# Designing a nanobody against ribonuclease VapC

A phenylalanine ring, presented on a strand with a second phenylalanine close by, marked the chosen site on ribonuclease VapC from Mobiluncus. The site also offered an arginine, a cluster of acidic residues and the end of a helix.

Target sequence: MTLVVDASVIAEVVMGTDKGILFARDLRHDRLAAPNIIVAEVTQVVRKNTLRGTIPDERARFGLENFAALNIFLFDMEDFMVEAWELRHHVTAYDAIYVVLARQLKSRLLTMDQRLVEAAPDCAFLP

Starting nanobody: DVQLQASGGGSVQAGGSLRLSCVASQNIFEKAAAGWYRQVPGSQRERVALIWYESISYAGSVEGRFTISRDNAKNSIYLQMNNLKPEDSAVYYCRATLKNRYWGQGTQVTVSS

Numbering is sequential along each chain and follows no antibody scheme. All structures and outcomes were computed predictions, and none was confirmed by experiment.

In the starting model, the binder's CDR2 loop lay across target Arg31, Phe73, Phe75 and the helix end at Gln104 and Leu105. Binder Ala33 in CDR1 also met the phenylalanines, while binder Arg47, Arg95 and Arg101 faced the acidic cluster. Each mutant was built on the best design so far, the incumbent, and compared with it.

## 1. Trp52→Leu

Predicted affinity fell sharply with Trp52→Leu. In CDR2, the tryptophan had rested against target Thr2, Arg31, Ala33, Phe73, Phe75 and Leu105, whereas the leucine mutant could not be placed reliably. Leucine is hydrophobic too, but it probably could not cover this patch as a flat ring did.

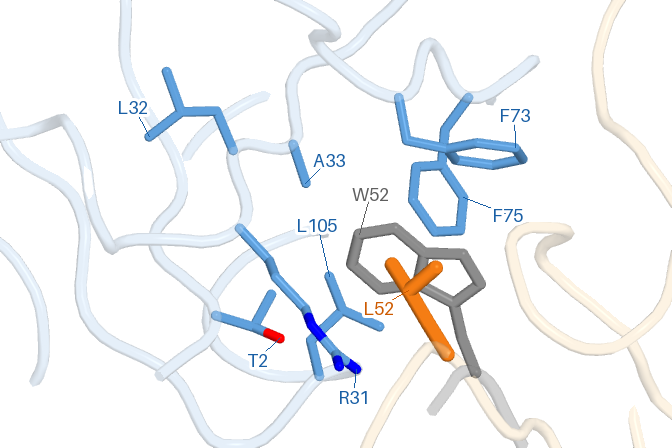
Trp52→Leu, with the old side chain in gray, the new one in orange, and target residues including Arg31, Phe73, Phe75 and Leu105 in blue. The close-ups each come from a single predicted structure, whose polar contacts are dashed; only those that persist from model to model count as bonds in the text.

## 2. Leu50→Tyr + Ser57→Thr

Leu50→Tyr + Ser57→Thr caused a large fall in predicted affinity. Within CDR2, Leu50 had only grazed target Gln104 and Leu105, and Ser57 had hydrogen-bonded to Gln104. No dependable complex emerged. Added bulk may have crowded the helix end, though either mutation could have been responsible.

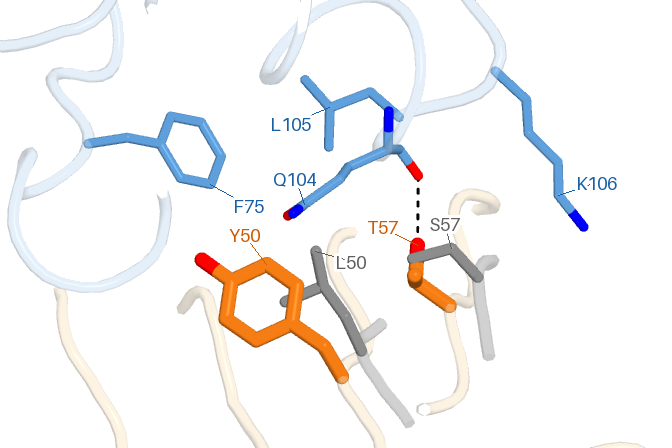
Leu50→Tyr + Ser57→Thr beside target Phe75, Gln104, Leu105 and Lys106.

## 3. Leu50→Ile + Ser55→Pro

With Leu50→Ile + Ser55→Pro, predicted affinity dropped steeply, and the binding mode became uncertain. Ser55 in CDR2 had nestled against target Leu105 and hydrogen-bonded to its backbone. Proline has neither a hydroxyl nor an amide hydrogen, and it restricts loop shape, making it a plausible but unisolated cause.

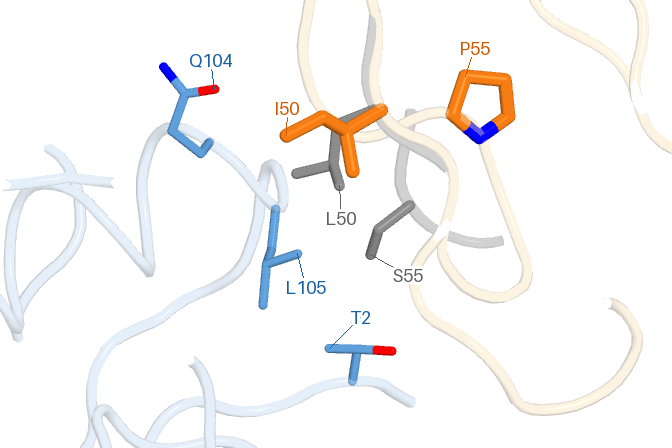
Leu50→Ile + Ser55→Pro, laid onto the earlier pose, near target Thr2, Gln104 and Leu105.

## 4. Tyr53→Asp

Tyr53→Asp lowered predicted affinity. The CDR2 tyrosine had leaned on target Arg31, and aspartate kept that contact while adding a salt bridge. However, neighbouring binder Glu54 lost both its own bridge to Arg31 and its hydrogen bond to target Thr2. The adjacent acids seemed to compete for the arginine.

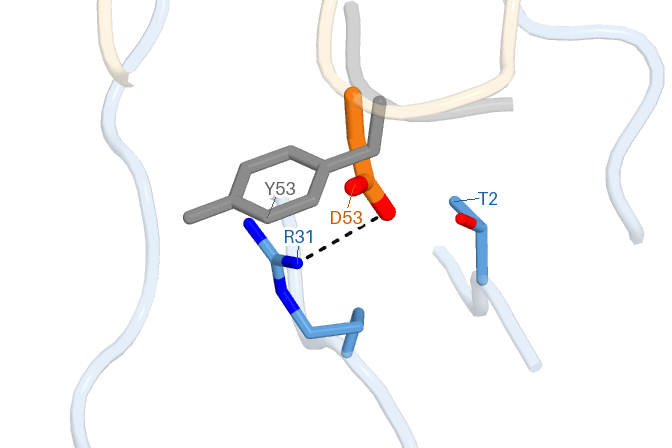
Tyr53→Asp with target Thr2 and Arg31.

## 5. Lys31→Trp + Trp52→Thr

A steep fall in predicted affinity followed Lys31→Trp + Trp52→Thr. Lys31 in CDR1 had scarcely reached target Phe73, while binder Trp52 had covered the hydrophobic patch. The mutant had no credible placement, which suggested that a new ring in CDR1 could not replace the one removed from CDR2.

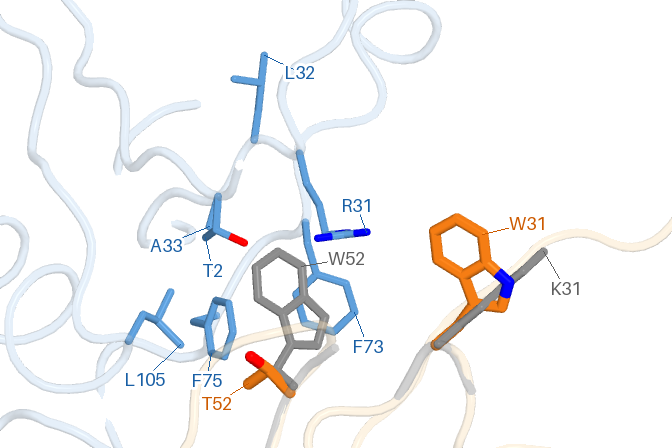
Lys31→Trp + Trp52→Thr, superimposed on the earlier pose, with target Arg31, Phe73, Phe75 and Leu105.

## 6. Ala33→Leu + Tyr53→Phe

Predicted affinity declined with Ala33→Leu + Tyr53→Phe. Binder residue 33 still met target Phe73 and Phe75, residue 53 still met target Arg31, and framework Tyr37 gained contact with target Asp79. These contacts did not explain the loss, and the starting design remained the incumbent.

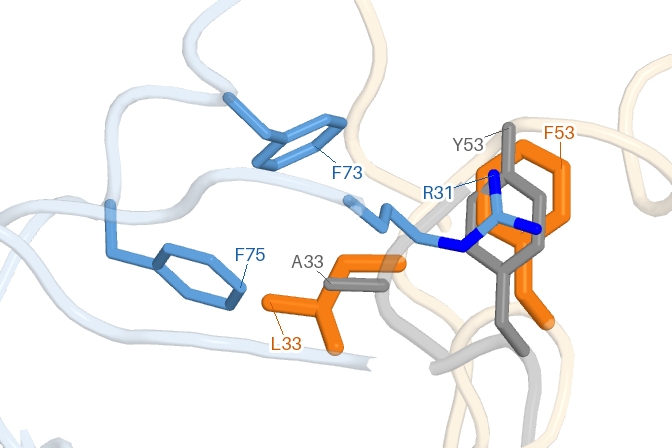
Ala33→Leu + Tyr53→Phe against target Arg31, Phe73 and Phe75.

## 7. Tyr53→Lys + Thr97→Asp

Tyr53→Lys + Thr97→Asp raised predicted affinity, and the mutant became the incumbent. Lysine stayed against target Arg31 and formed a salt bridge with target Asp30, while residue 97 in CDR3 merely brushed target Phe73 before and after. Nearby, binder Trp52 reached target Leu32 and Glu54 shifted its hydrogen bond from target Thr2 to the Met1 backbone, although Ser57 lost a hydrogen bond to target Gln104. The new bridge may have helped, but neither mutation was tested alone.

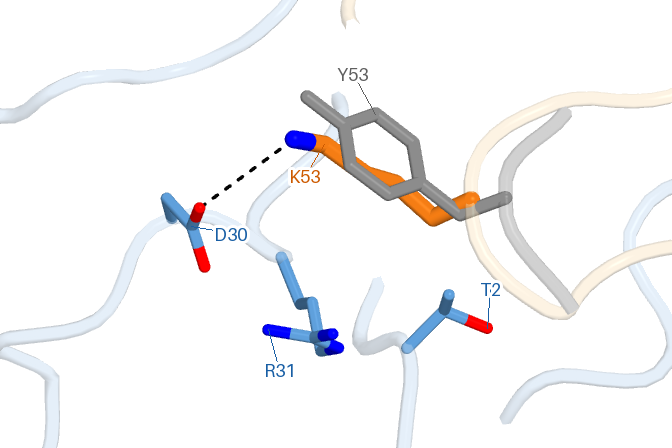
Tyr53→Lys near target Thr2, Asp30 and Arg31.

## 8. Ser57→His

Predicted affinity rose with Ser57→His, which was carried forward. Serine had hydrogen-bonded to the backbone of target Gln104, and histidine lay against that residue instead. Binder Ile56 gained a backbone hydrogen bond to target Lys106, and framework Arg47 switched its salt bridge from target Glu83 to Asp79. A better fit at the helix end apparently outweighed costs elsewhere, notably at binder Lys53, which lost target Asp30 and sat near the like charge of Arg31.

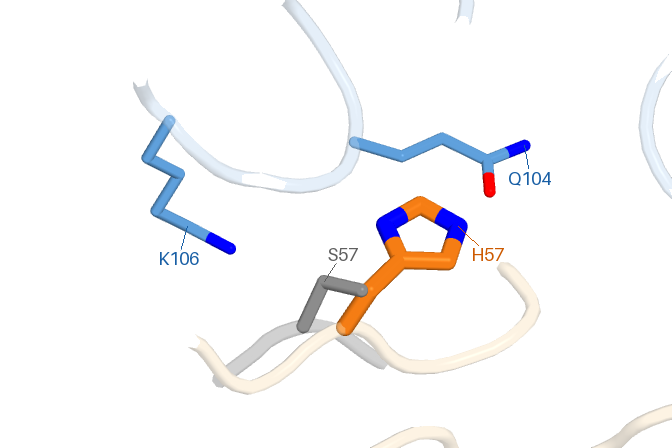
Ser57→His beside target Gln104 and Lys106.

## 9. Trp52→Phe + Leu98→Thr

Trp52→Phe + Leu98→Thr left predicted affinity about level, so the incumbent stayed. The smaller ring kept target Phe73, Phe75 and Leu105 but gave up Thr2, Arg31 and Ala33. Residue 98 in CDR3 remained at the fringe of target Phe73. Given the leucine result, an aromatic ring on the hydrophobic centre seemed to be what position 52 needed.

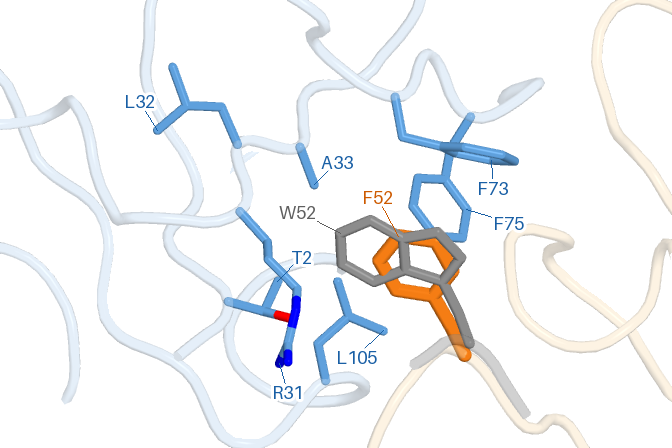
Trp52→Phe among target Thr2, Arg31, Phe73, Phe75 and Leu105.

## 10. Leu50→Met + Ser55→Gly

Predicted affinity plunged with Leu50→Met + Ser55→Gly, and no trustworthy complex was found. Binder Leu50 had made only glancing contact with target Phe75, Gln104 and Leu105. Glycine removed the serine side chain beside Leu105 and may have loosened the loop, although methionine could also have contributed.

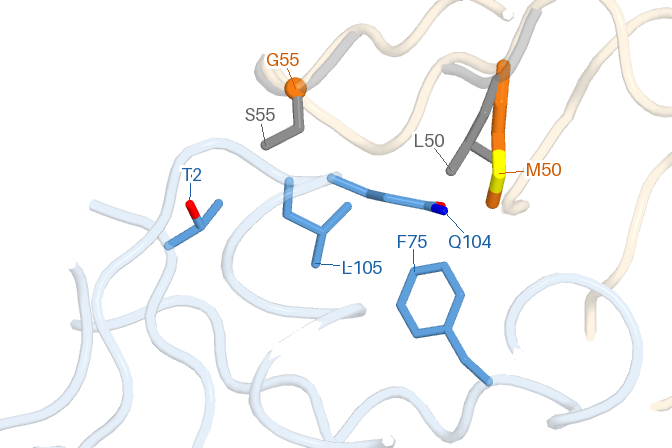
Leu50→Met + Ser55→Gly, laid onto the earlier pose, with target Thr2, Phe75, Gln104 and Leu105.

## 11. Trp52→Phe + Arg101→Ile

Trp52→Phe + Arg101→Ile sent predicted affinity far down and left the binder's position unresolved. Arg101 in CDR3 had formed salt bridges with target Asp76 and Glu78, which isoleucine cannot make. Because Phe52 had been tolerated in mutant 9, the missing positive charge was the likelier cause.

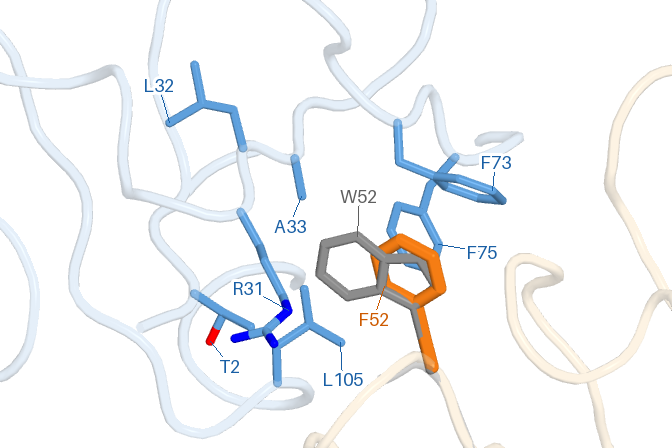
Trp52→Phe, superimposed on the earlier pose, near target Arg31, Phe73, Phe75 and Leu105.

## 12. Lys53→Ser + Leu98→Met

Predicted affinity held steady with Lys53→Ser + Leu98→Met, and neither mutation was kept. Serine touched target Arg31 without lysine's repulsion, but binder Glu54 lost its bridge to that arginine while gaining a hydrogen bond to the target's Thr2 backbone. These effects may have cancelled. Binder Met98 made no consistent contact.

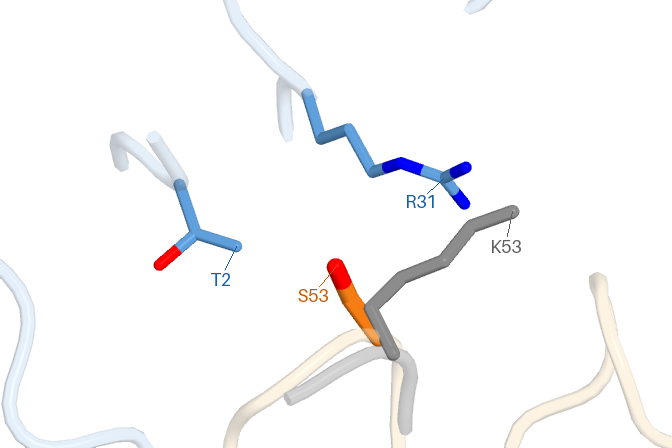
Lys53→Ser with target Thr2 and Arg31.

## 13. Ser55→Arg

On its own, Ser55→Arg produced a large drop in predicted affinity. Serine had fitted against target Leu105 and bonded to its backbone, but the arginine mutant found no convincing orientation. A long, charged side chain probably lacked room there, and target Lys106 may also have repelled it.

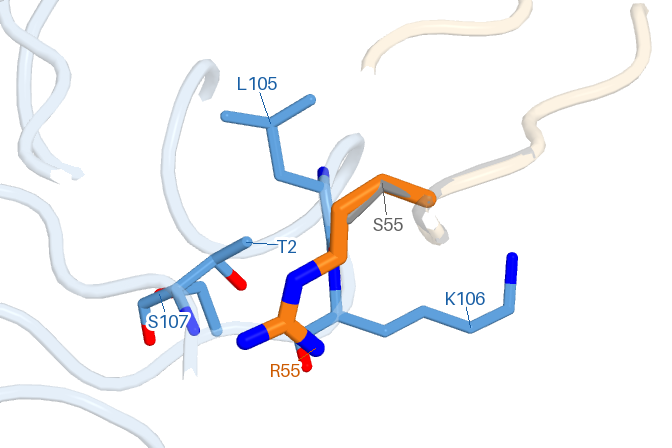
Ser55→Arg, laid onto the earlier pose, beside target Thr2, Leu105, Lys106 and Ser107.

## 14. Lys53→Tyr + Leu98→Thr

Lys53→Tyr + Leu98→Thr lifted predicted affinity, and both mutations entered the incumbent. The restored tyrosine lay against target Arg31 without a competing positive charge, while Thr98, like leucine, only skimmed target Phe73. Lysine had plausibly outlived its usefulness once its bridge to target Asp30 disappeared, though threonine's share remained unknown.

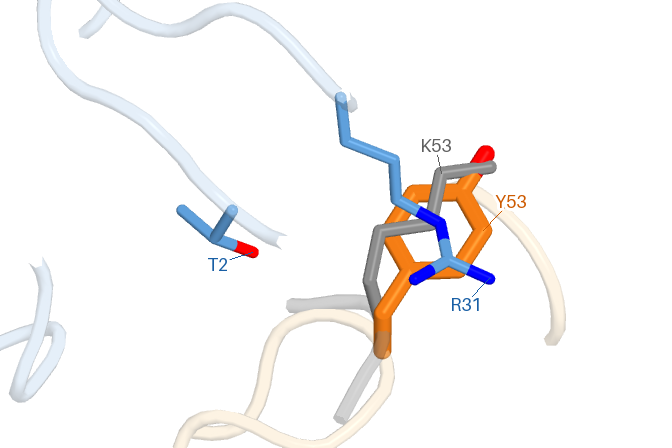
Lys53→Tyr next to target Thr2 and Arg31.

## 15. Tyr53→Glu + Asp97→Thr

Under Tyr53→Glu + Asp97→Thr, predicted affinity fell. Threonine removed a negative charge that had sat near target Asp76, and glutamate touched target Thr2 and Arg31. Yet binder Glu54 lost the Thr2 hydrogen bond and Arg31 salt bridge that it held in this incumbent. As in mutant 4, an acid at position 53 appeared to displace its neighbour.

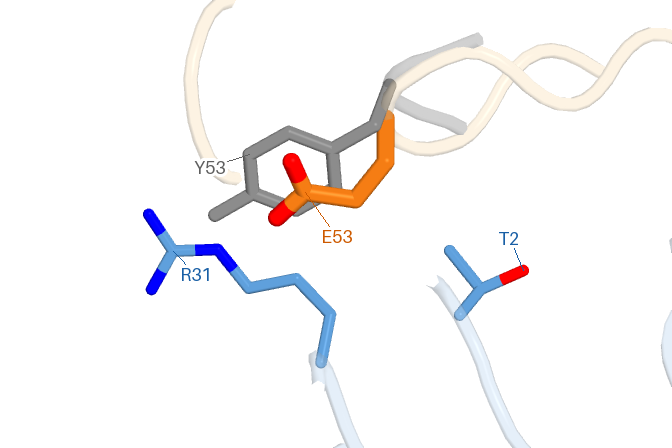
Tyr53→Glu facing target Thr2 and Arg31.

## 16. Lys31→Trp + His57→Ser

Predicted affinity fell a long way with Lys31→Trp + His57→Ser. Tryptophan reached target Phe73 no better than lysine had. Serine regained its hydrogen bond to the backbone of target Gln104, while binder Glu54 lost its bridge to target Arg31 and moved its Thr2 bond to the backbone. Undoing the favourable histidine probably contributed, but the contacts did not fully explain so large a fall.

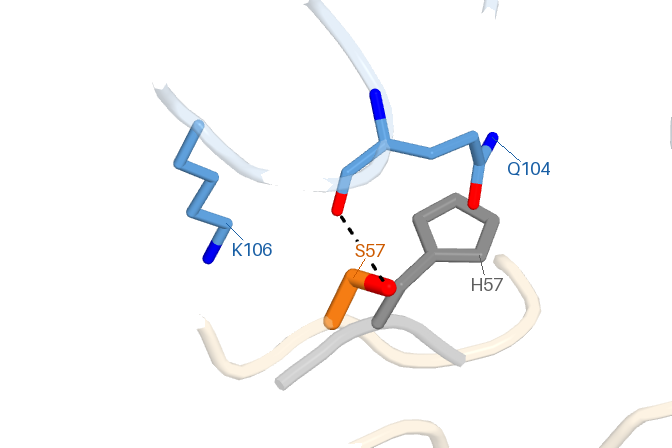
His57→Ser beside target Gln104 and Lys106.

## 17. Glu54→Phe

Glu54→Phe reduced predicted affinity. The CDR2 glutamate had hydrogen-bonded to target Thr2 and paired with target Arg31, whereas phenylalanine found no lasting partner. This single mutation supported the inference that the polar edge of the site suited a carboxylate at position 54.

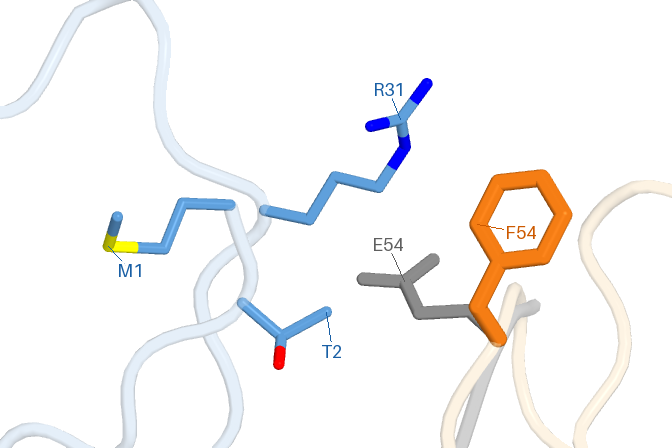
Glu54→Phe near target Met1, Thr2 and Arg31.

## 18. Trp52→Leu + His57→Thr

With Trp52→Leu + His57→Thr came a sharp fall in predicted affinity, and the complex could not be modelled with confidence. The binder gave up both the ring covering target Phe73, Phe75 and Leu105 and the ring beside target Gln104. Mutant 1 suggested that leucine alone could have accounted for the loss.

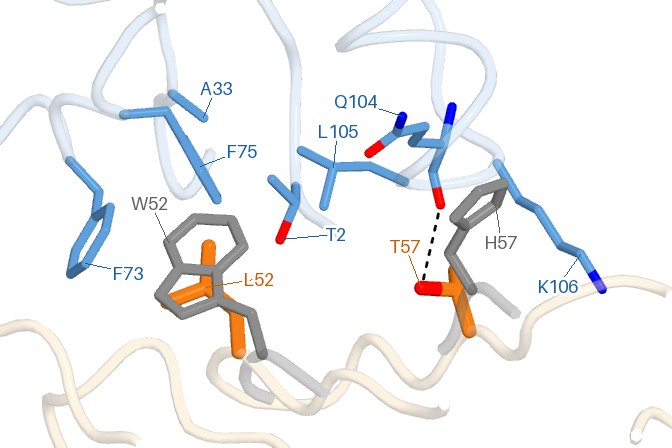
Trp52→Leu + His57→Thr with target Phe73, Phe75, Gln104 and Leu105.

## 19. Trp52→Phe + Asp97→Gln

Predicted affinity climbed with Trp52→Phe + Asp97→Gln, and the pair was kept. Phenylalanine retained the tryptophan's partners except target Ala33. Glutamine removed the like charge near target Asp76, settled against Phe73 and hydrogen-bonded to the Leu74 backbone. Meanwhile, binder Arg95 and Arg101 lost bridges to target Asp79 and Glu78 respectively, and Glu54 lost a hydrogen bond to target Thr2. Since mutant 9 had carried Phe52 without a gain, glutamine was the likelier source of the rise, though it was not isolated.

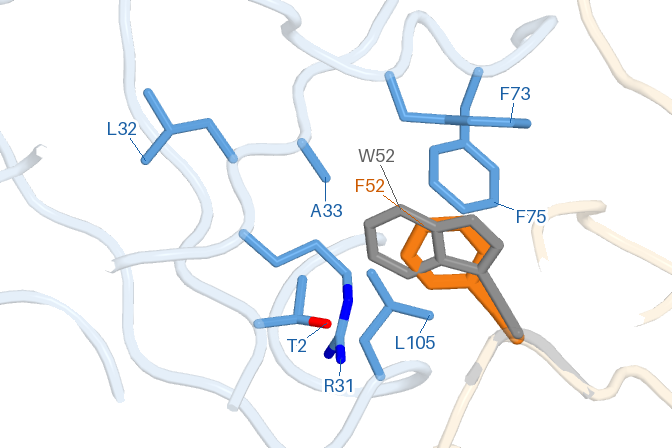
Trp52→Phe against target Thr2, Arg31, Phe73, Phe75 and Leu105.

## The resulting design and the target's preferences

Mutant 19 was the best design overall, with a confidently modelled interface and predicted affinity far above the start. Its net mutations were Trp52→Phe + Ser57→His + Thr97→Gln + Leu98→Thr.

Final nanobody: DVQLQASGGGSVQAGGSLRLSCVASQNIFEKAAAGWYRQVPGSQRERVALIFYESIHYAGSVEGRFTISRDNAKNSIYLQMNNLKPEDSAVYYCRAQTKNRYWGQGTQVTVSS

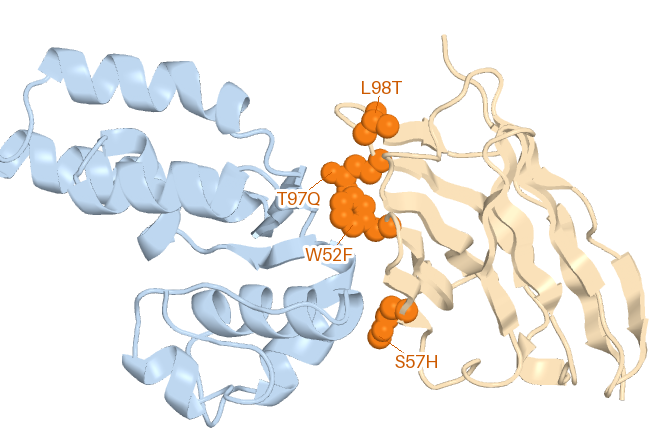
The final complex, with the target in pale blue, the binder in pale orange and the side chains that differ from the start as orange spheres.

The predictions favoured an interface carried by CDR2, with an aromatic ring at binder position 52 over target Phe73, Phe75 and Leu105. Beside target Arg31, they favoured tyrosine at 53 and glutamate at 54. At the helix end, they preferred a small hydrogen-bonding serine at 55 and histidine at 57. In CDR3, the best model placed a neutral glutamine at 97, able to reach the target's Leu74 backbone, and it kept Arg95 and Arg101 facing the acidic cluster along with framework Arg47.

The predictions disfavoured non-aromatic residues at binder position 52, acids at 53, phenylalanine at 54 and every tested replacement of Ser55. Changes to binder Leu50 or Arg101, tryptophan at 31 and leucine at 33 also looked best avoided, although each was seen only alongside another mutation.